The target is a peroxiredoxin from Candidatus Poseidoniales, and the binder is a nanobody; each chain is numbered sequentially as shown.

Target sequence: MANDRTIVRLSESIGNRVVLAFYPAAFTGVCTKEMCTFTDSMTRLEVAEAEIFGISVDSIFANAAFSDANELGFPLLSDTNREATEAYGIAIPFVMPGYIASQRAIFVIDPNGIIGYSWVADNPGQEPDYDAVIAYCES

Starting nanobody sequence: EVQLVESGGGLVQAGGSLRLSCAASGSISRRNYRGWYRQAPGKQRVVVASINSKGTAGYSNSVKGRFTISRDNAKNTVYLQMNSLKPEDTAVYYCWLRNRGYPKYWGQGTQVTVSS

A model of the two together, with the target as the first chain:
Amino acid sequence: MANDRTIVRLSESIGNRVVLAFYPAAFTGVCTKEMCTFTDSMTRLEVAEAEIFGISVDSIFANAAFSDANELGFPLLSDTNREATEAYGIAIPFVMPGYIASQRAIFVIDPNGIIGYSWVADNPGQEPDYDAVIAYCES
Amino acid sequence: EVQLVESGGGLVQAGGSLRLSCAASGSISRRNYRGWYRQAPGKQRVVVASINSKGTAGYSNSVKGRFTISRDNAKNTVYLQMNSLKPEDTAVYYCWLRNRGYPKYWGQGTQVTVSS
């Protein structure tokens, strides 16, 4: 269960940068590619001592299946009540009425609890600049 | 459950070399991460190096160019070749293994002491 207060406190507790990778829904093509691409970059994030979390409105069960099917290298957080999605201002209508999801977005929270990098997609099919995100964590 | 067995620590003079090994057994996923942290007396445990299943490695700035991490997937073993050792490299070195997004398993640690 993720929100920006929880994530800010976690970052402050461990003293590391925290990457929040929001996406609309598990098992969709762009979401799968994004999570696998970050997984492939985990050695760079590990030595930068940066933590990464994937966040969507999917249930804990959908997240477990998504992670297992793709052997993802980092945790997926369930924002089913949309607390984090709304706190970051990235709620979007998705695929059907009443289905509100997280727009694809990246936020990097520095150890002081301030967002030091942000990117929000114009549409759900747009991928983040993976190298830019990781390079920010390395700086 | 994963078990890690470290070896190769010891006393060495500055400028010398050591090679650490860490053999893993148990339930190890195909996508796993290996690495080393170290803890100097009175300090926090800090990253040294990490390596993914394909052999892609990363290093902290303090060891880059002097240390090399490698792995033998057939033996489930990760290695840390430490060259040009300095007294500030003195620490307990901990190997670790992470299965995908699950928490790390840690070894017991092996002492490395670098004298001048």

The structures and the outcomes below are both computed: designs are ranked by how good their interfaces are predicted to be, and nobody has measured their affinity.

Problem: The first step changes two CDR2 residues of the binder together, S50N/N52D. In the starting design, S50 hydrogen-bonds to the backbone of the target's T43, and N52 packs against that same helix residue. Do a larger amide at 50 and an acid at 52 help?

Solution: The double mutant ranks better and becomes the running best. N50 keeps the hydrogen bond to the T43 backbone and also packs on T43 and E46 of the target, while D52 still rests on T43. The longer side chain at 50 probably accounts for the added contact, but the two mutations are not tested apart.

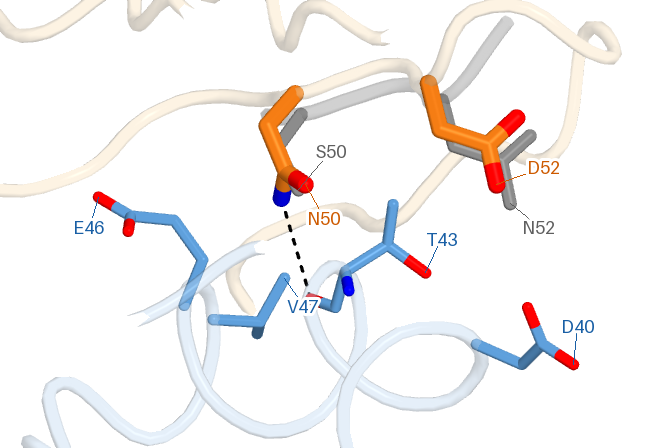
Close-up of S50N/N52D, with the old side chains gray, the new ones orange and the target's D40, T43, E46 and V47 blue. Dashes in these pictures mark polar contacts in a single prediction; some don't hold up in repeat predictions, and the text doesn't count them.

Problem: Next comes Y102F, in CDR3. Y102 has no steady contact with the target, and the mutation removes only its hydroxyl group. Does so small a change matter?

Solution: Y102F ranks far worse than the running best and is dropped. The model no longer places the binder with confidence, so there are no new contacts to read. The old contacts don't explain the result either, since Y102 had none to lose.

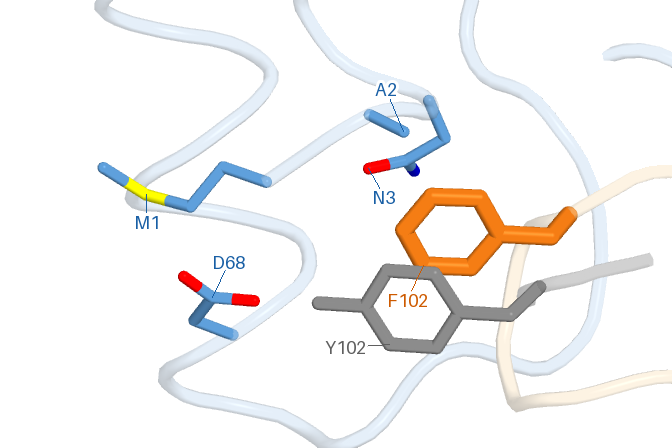
Close-up of Y102F, with M1, A2, N3 and D68 of the target.

Problem: This step pairs R30Y in CDR1 with K104R in CDR3. R30 forms a salt bridge with the target's E71, and K104 forms one with the target's E46. One mutation removes a positive charge; the other keeps it. What happens to the pair?

Solution: It is expected to be a much weaker binder, and the running best stands. No reliable placement comes out of the model. Losing the charge opposite E71 may contribute, but the pair cannot be split, so K104R is neither cleared nor blamed.

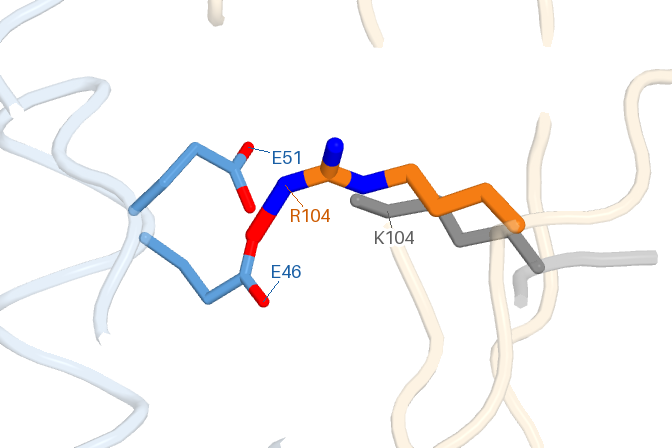
Close-up of K104R, with E46 and E51 of the target.

Problem: G101L puts a greasy side chain in CDR3, where glycine only brushes the target loop L72, G73, F74 and P75. Is there something there for leucine to hold?

Solution: G101L ranks better, and it is carried forward. L101 packs on the target's F74, a plausible match of two nonpolar side chains. Nearby, R98 gains a hydrogen bond to the backbone of G73, and R100 gains one to the backbone of S67.

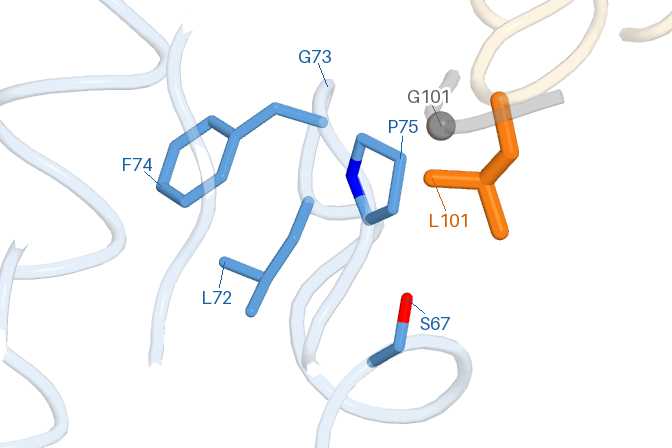
Close-up of G101L, with S67, L72, G73, F74 and P75 of the target.

Problem: Y59T/R100G touches two loops. In CDR2, Y59 merely grazes the target's V47. In CDR3, R100 is busy: a salt bridge with D68, hydrogen bonds to S67 and to the backbones of S67 and L72, and packing on E71 and L72. Can the binder do without these side chains?

Solution: The prediction is a far weaker binder, so the running best is unchanged. The model settles on no dependable pose. Glycine has no side chain to replace the arginine's charge opposite D68, which is a likely part of the loss, though Y59T came along with it.

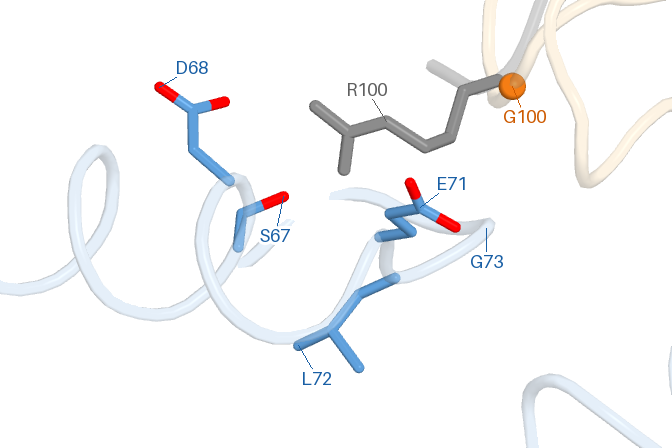
Close-up of R100G, with S67, D68, E71, L72 and G73 of the target.

Problem: D52T/L101K revisits two positions already changed. D52 packs on the target's T43, and L101 packs on F74. How do a neutral residue at 52 and a charged one at 101 compare?

Solution: Far worse, by the ranking, and both mutations are discarded. Again the binder cannot be placed with confidence. A charged lysine suits the nonpolar F74 less well than leucine does, which may matter here, but the share owed to D52T is unknown.

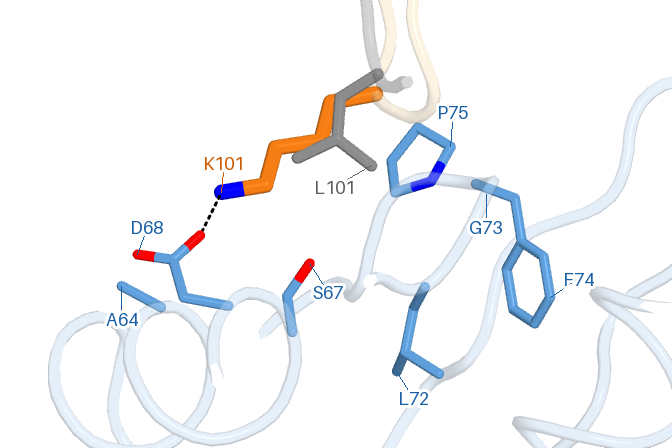
Close-up of L101K, with A64, S67, D68, L72, G73, F74 and P75 of the target.

Problem: G58L/R100L tries leucine at two places. G58, in CDR2, lightly touches the target's T43 and V47; R100 still has its salt bridge with D68 and its hydrogen bonds around S67 and L72. Can bulk without charge serve instead?

Solution: This pair also falls far below the running best and goes no further. With no trustworthy pose, its contacts cannot be compared. Leucine fills space but cannot pair with D68, a reasonable suspect that G58L keeps from being isolated.

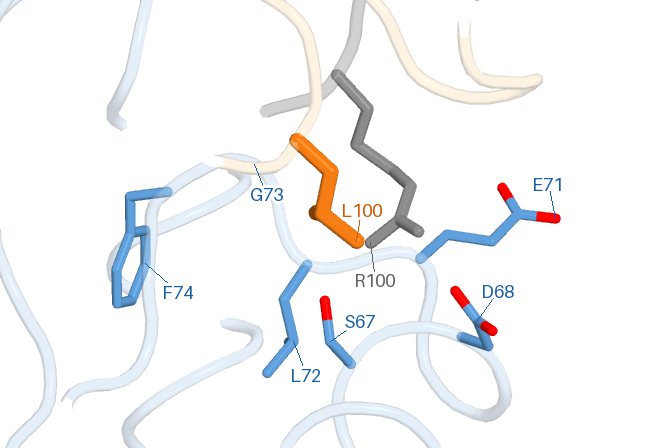
Close-up of R100L, with S67, D68, E71, L72, G73 and F74 of the target.

Problem: R34M swaps a charged CDR1 residue for a nonpolar one. R34 makes no steady contact with the target. Should the ranking move at all?

Solution: It does: R34M ranks better and joins the running best. Yet M34 makes no steady contact either, and no other contact changes. The interface contacts therefore don't explain the gain.

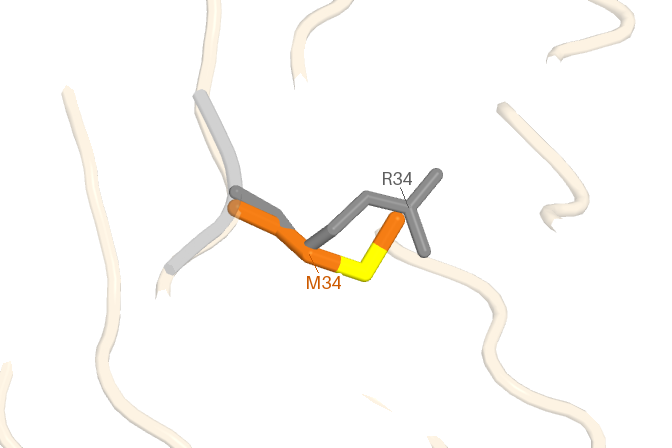
Close-up of R34M, where no target residue is close enough to be drawn.

Problem: Y33L/Y59G alters one central and one peripheral residue. Y33, in CDR1, hydrogen-bonds to the backbone of the target's T39 and packs on M42 and G73. Y59, in CDR2, just grazes V47. Is an aliphatic side chain enough at 33?

Solution: The pair ranks worse, and neither mutation is kept. L33 packs on M42 and E46, but the hydrogen bond and the G73 contact are gone; G59 grazes V47 as before. R98 gains salt bridges with E46 and E51 while losing its bond to the G73 backbone. Losing the aromatic ring may be the cost, though the pair leaves this open.

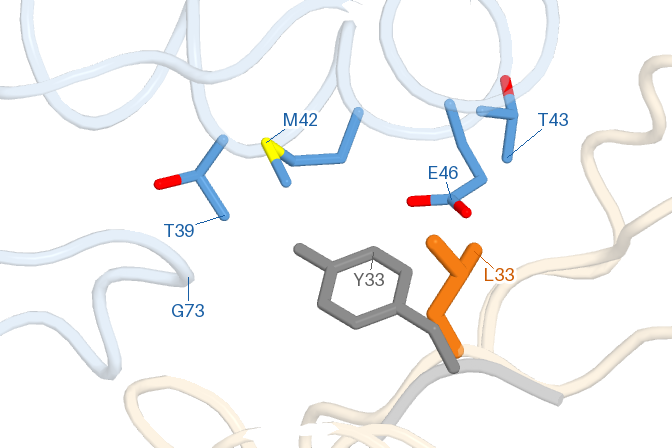
Close-up of Y33L, with T39, M42, T43, E46 and G73 of the target.

Problem: K104L tests CDR3 position 104 alone. K104 holds a salt bridge with the target's E46. What if the charge is replaced by a nonpolar side chain?

Solution: K104L is expected to bind far more weakly, and K104 stays. L104 finds no steady contact, and Y37, N50 and W96 all lose theirs with E46. R98 picks up a salt bridge to E46 and L101 packs on P75, without rescuing the ranking. The likely reason is simple: leucine cannot answer E46's negative charge.

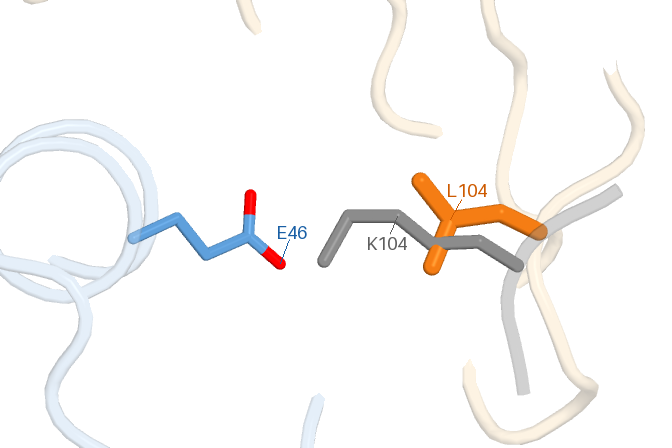
Close-up of K104L, with E46 of the target.

Problem: Y33F/L101G removes the tyrosine's hydroxyl and returns 101 to its original glycine. In the running best, Y33 bonds to the T39 backbone and packs on M42 and G73, while L101 packs on F74. Can both changes be afforded?

Solution: The double mutant ranks better and becomes the running best. F33 still packs on M42 and G73, and R100 now packs on G73 too. Several contacts disappear, however: R31 with T39, K54's salt bridge with D40, and R98's bond to the G73 backbone. G101 only brushes G73, F74 and P75. Keeping an aromatic ring at 33 fits the result, but the contacts don't fully explain it, nor show which mutation helps.

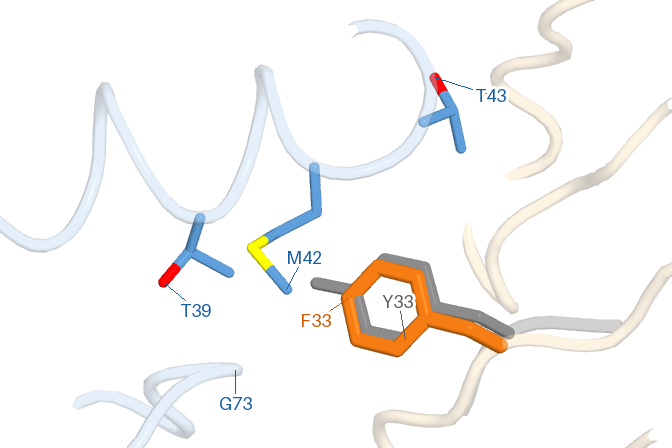
Close-up of Y33F, with T39, M42, T43 and G73 of the target.

Problem: T56H/R100N pairs a CDR2 residue that lightly touches the target's T43 with the well-connected R100, whose salt bridge to D68 and bonds to S67 remain in place. Might a shorter polar residue be enough at 100?

Solution: It ranks worse, so the running best holds. H56 packs on D40, but N100 makes only faint contacts where the arginine had firm ones. Asparagine is neutral and shorter, which probably hurts opposite D68, although T56H is not ruled out.

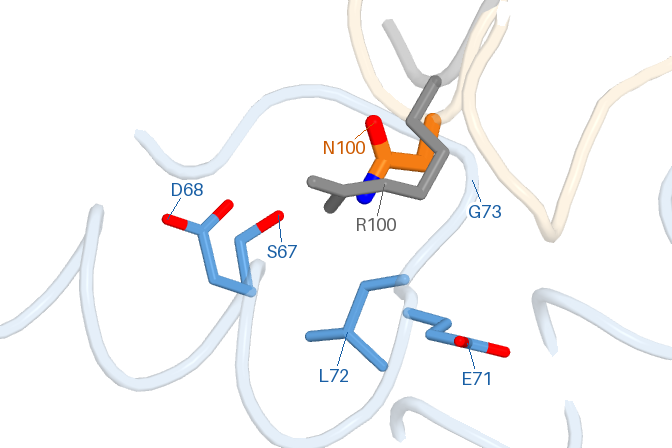
Close-up of R100N, with S67, D68, E71, L72 and G73 of the target.

Problem: R98E/R100F changes two CDR3 arginines. R98 lies loosely near the target's M42, E46 and E51; R100 keeps its D68 salt bridge and S67 bonds. What do an acid and an aromatic ring do here?

Solution: The ranking drops a long way, and both arginines are retained. No confident placement emerges. An acid near E46 and E51 invites repulsion, and phenylalanine cannot pair with D68; either could be to blame, or both.

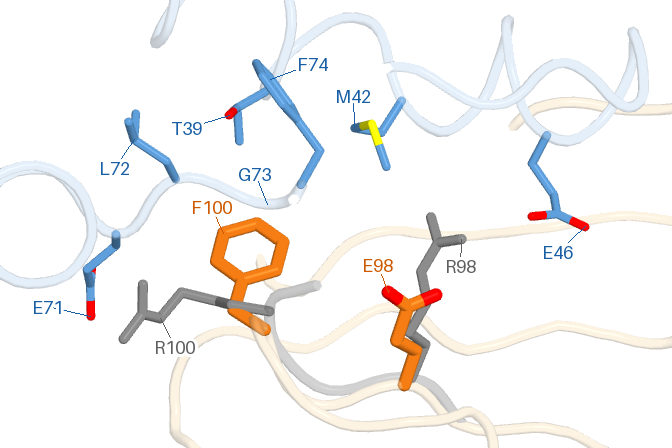
Close-up of R98E/R100F, the variant laid onto the earlier design's pose, with T39, M42, E46, E71, L72, G73 and F74 of the target.

Problem: F33I isolates position 33. F33 packs on the target's M42 and G73. Does a branched aliphatic side chain do as well as the ring?

Solution: F33I ranks worse and is not adopted. I33 keeps M42 but loses G73, while Y37's hydrogen bond to E46 and N50's packing there vanish. K54 regains its salt bridge with D40, evidently not enough to compensate. The flat aromatic ring seems the better cover for this spot.

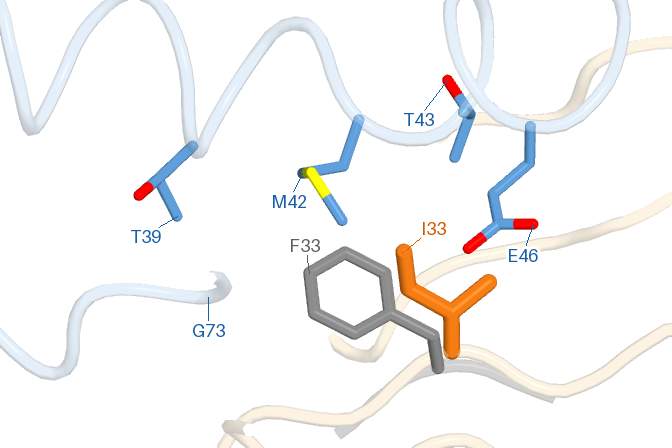
Close-up of F33I, with T39, M42, T43, E46 and G73 of the target.

Problem: R31L, in CDR1, removes a side chain that forms a salt bridge with the target's D40 and packs on E71. Is the charge needed?

Solution: The mutant is expected to be a weaker binder, and R31 remains. L31 only skims T39, E71, L72 and G73. F33 gains packing on T43 and the backbone of the binder's V47 bonds to E49, but R100 no longer packs on G73. Losing a positive charge beside two acids is the probable cause.

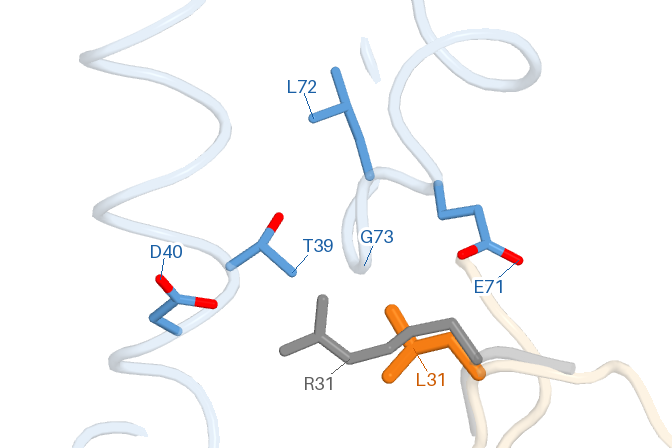
Close-up of R31L, with T39, D40, E71, L72 and G73 of the target.

Problem: I51Y enlarges a CDR2 residue that scarcely meets the target's T43. Is there room for an aromatic ring?

Solution: I51Y ranks far worse and is rejected. Y51 has no steady contact, and its neighbors suffer: F33 loses G73, while Y37 and N50 lose E46. New contacts from V47's backbone to E49 and from T56 to T43 don't offset this. The added bulk probably disturbs the residues around it.

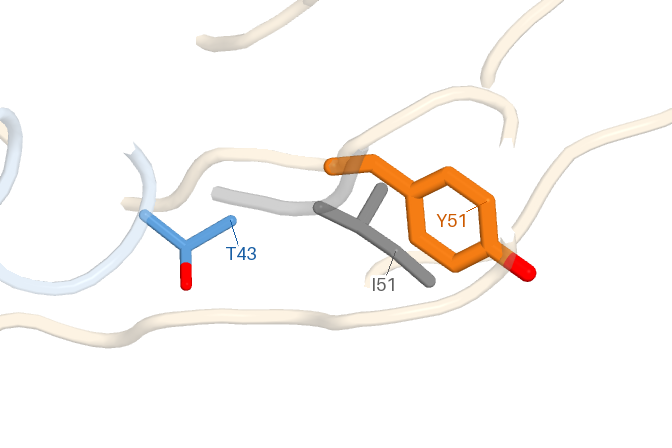
Close-up of I51Y, with T43 of the target.

Problem: I51L keeps the same position nonpolar and similar in size. I51 barely reaches T43. Does the shape of the side chain matter?

Solution: Hardly: I51L ranks level with the running best, which therefore stays as it is. L51 touches T43 as lightly as before. R98 bonds to the G73 backbone, R100 and F74 bond backbone to backbone, and Y102 packs on M42, yet these gains bring no predicted advantage. Similar size and polarity may explain the tie.

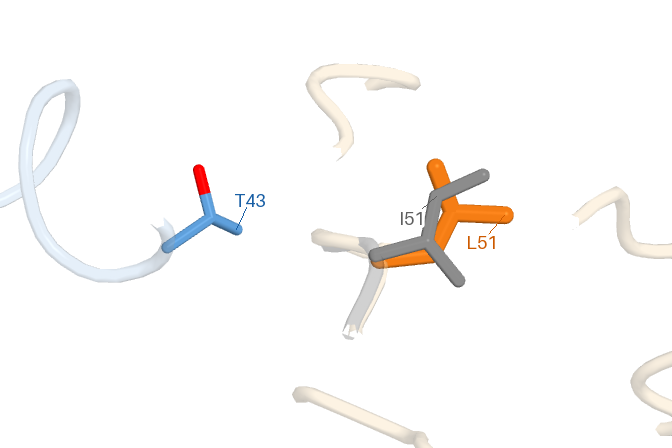
Close-up of I51L, with T43 of the target.

The overall best is thus the design from the Y33F/L101G step. It differs from the start by Y33F, R34M, S50N and N52D, with glycine again at 101, and it ranks far better than the start.

Final nanobody sequence: EVQLVESGGGLVQAGGSLRLSCAASGSISRRNFMGWYRQAPGKQRVVVANIDSKGTAGYSNSVKGRFTISRDNAKNTVYLQMNSLKPEDTAVYYCWLRNRGYPKYWGQGTQVTVSS

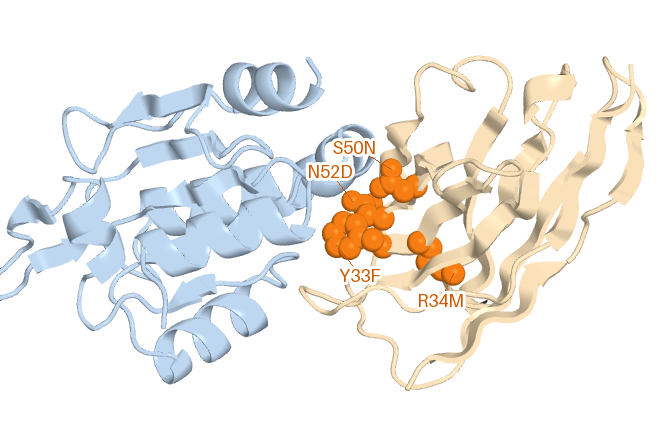
The whole final complex, target pale blue and binder pale orange, with the side chains that differ from the start as orange spheres.

What does this target want from a binder? Its surface is rich in acids, and the predictions favor meeting them with positive side chains: R30 toward E71, R31 toward D40, R100 toward D68 and K104 toward E46. The evidence is clearest for R31 and K104, where leucine alone lowers the ranking. At 100, glycine, leucine, asparagine and phenylalanine all rank lower, but always with a partner mutation; R30 was likewise changed only in a pair.

Between the charges, the predictions favor an aromatic residue at 33, over M42 and G73, and a polar one at 50, where asparagine reaches T43 and E46. Position 51 suits a modest aliphatic side chain, isoleucine or leucine, rather than tyrosine. Position 101 is unsettled, since glycine and leucine both appear in improved designs. Y102 and M34 are worth keeping, though their contacts don't show why.

The things to avoid are removing positive charge opposite the acids, adding negative charge near E46 and E51, and forcing bulk into position 51. The case against negative charge is the more tentative, because R98E was only tried alongside R100F.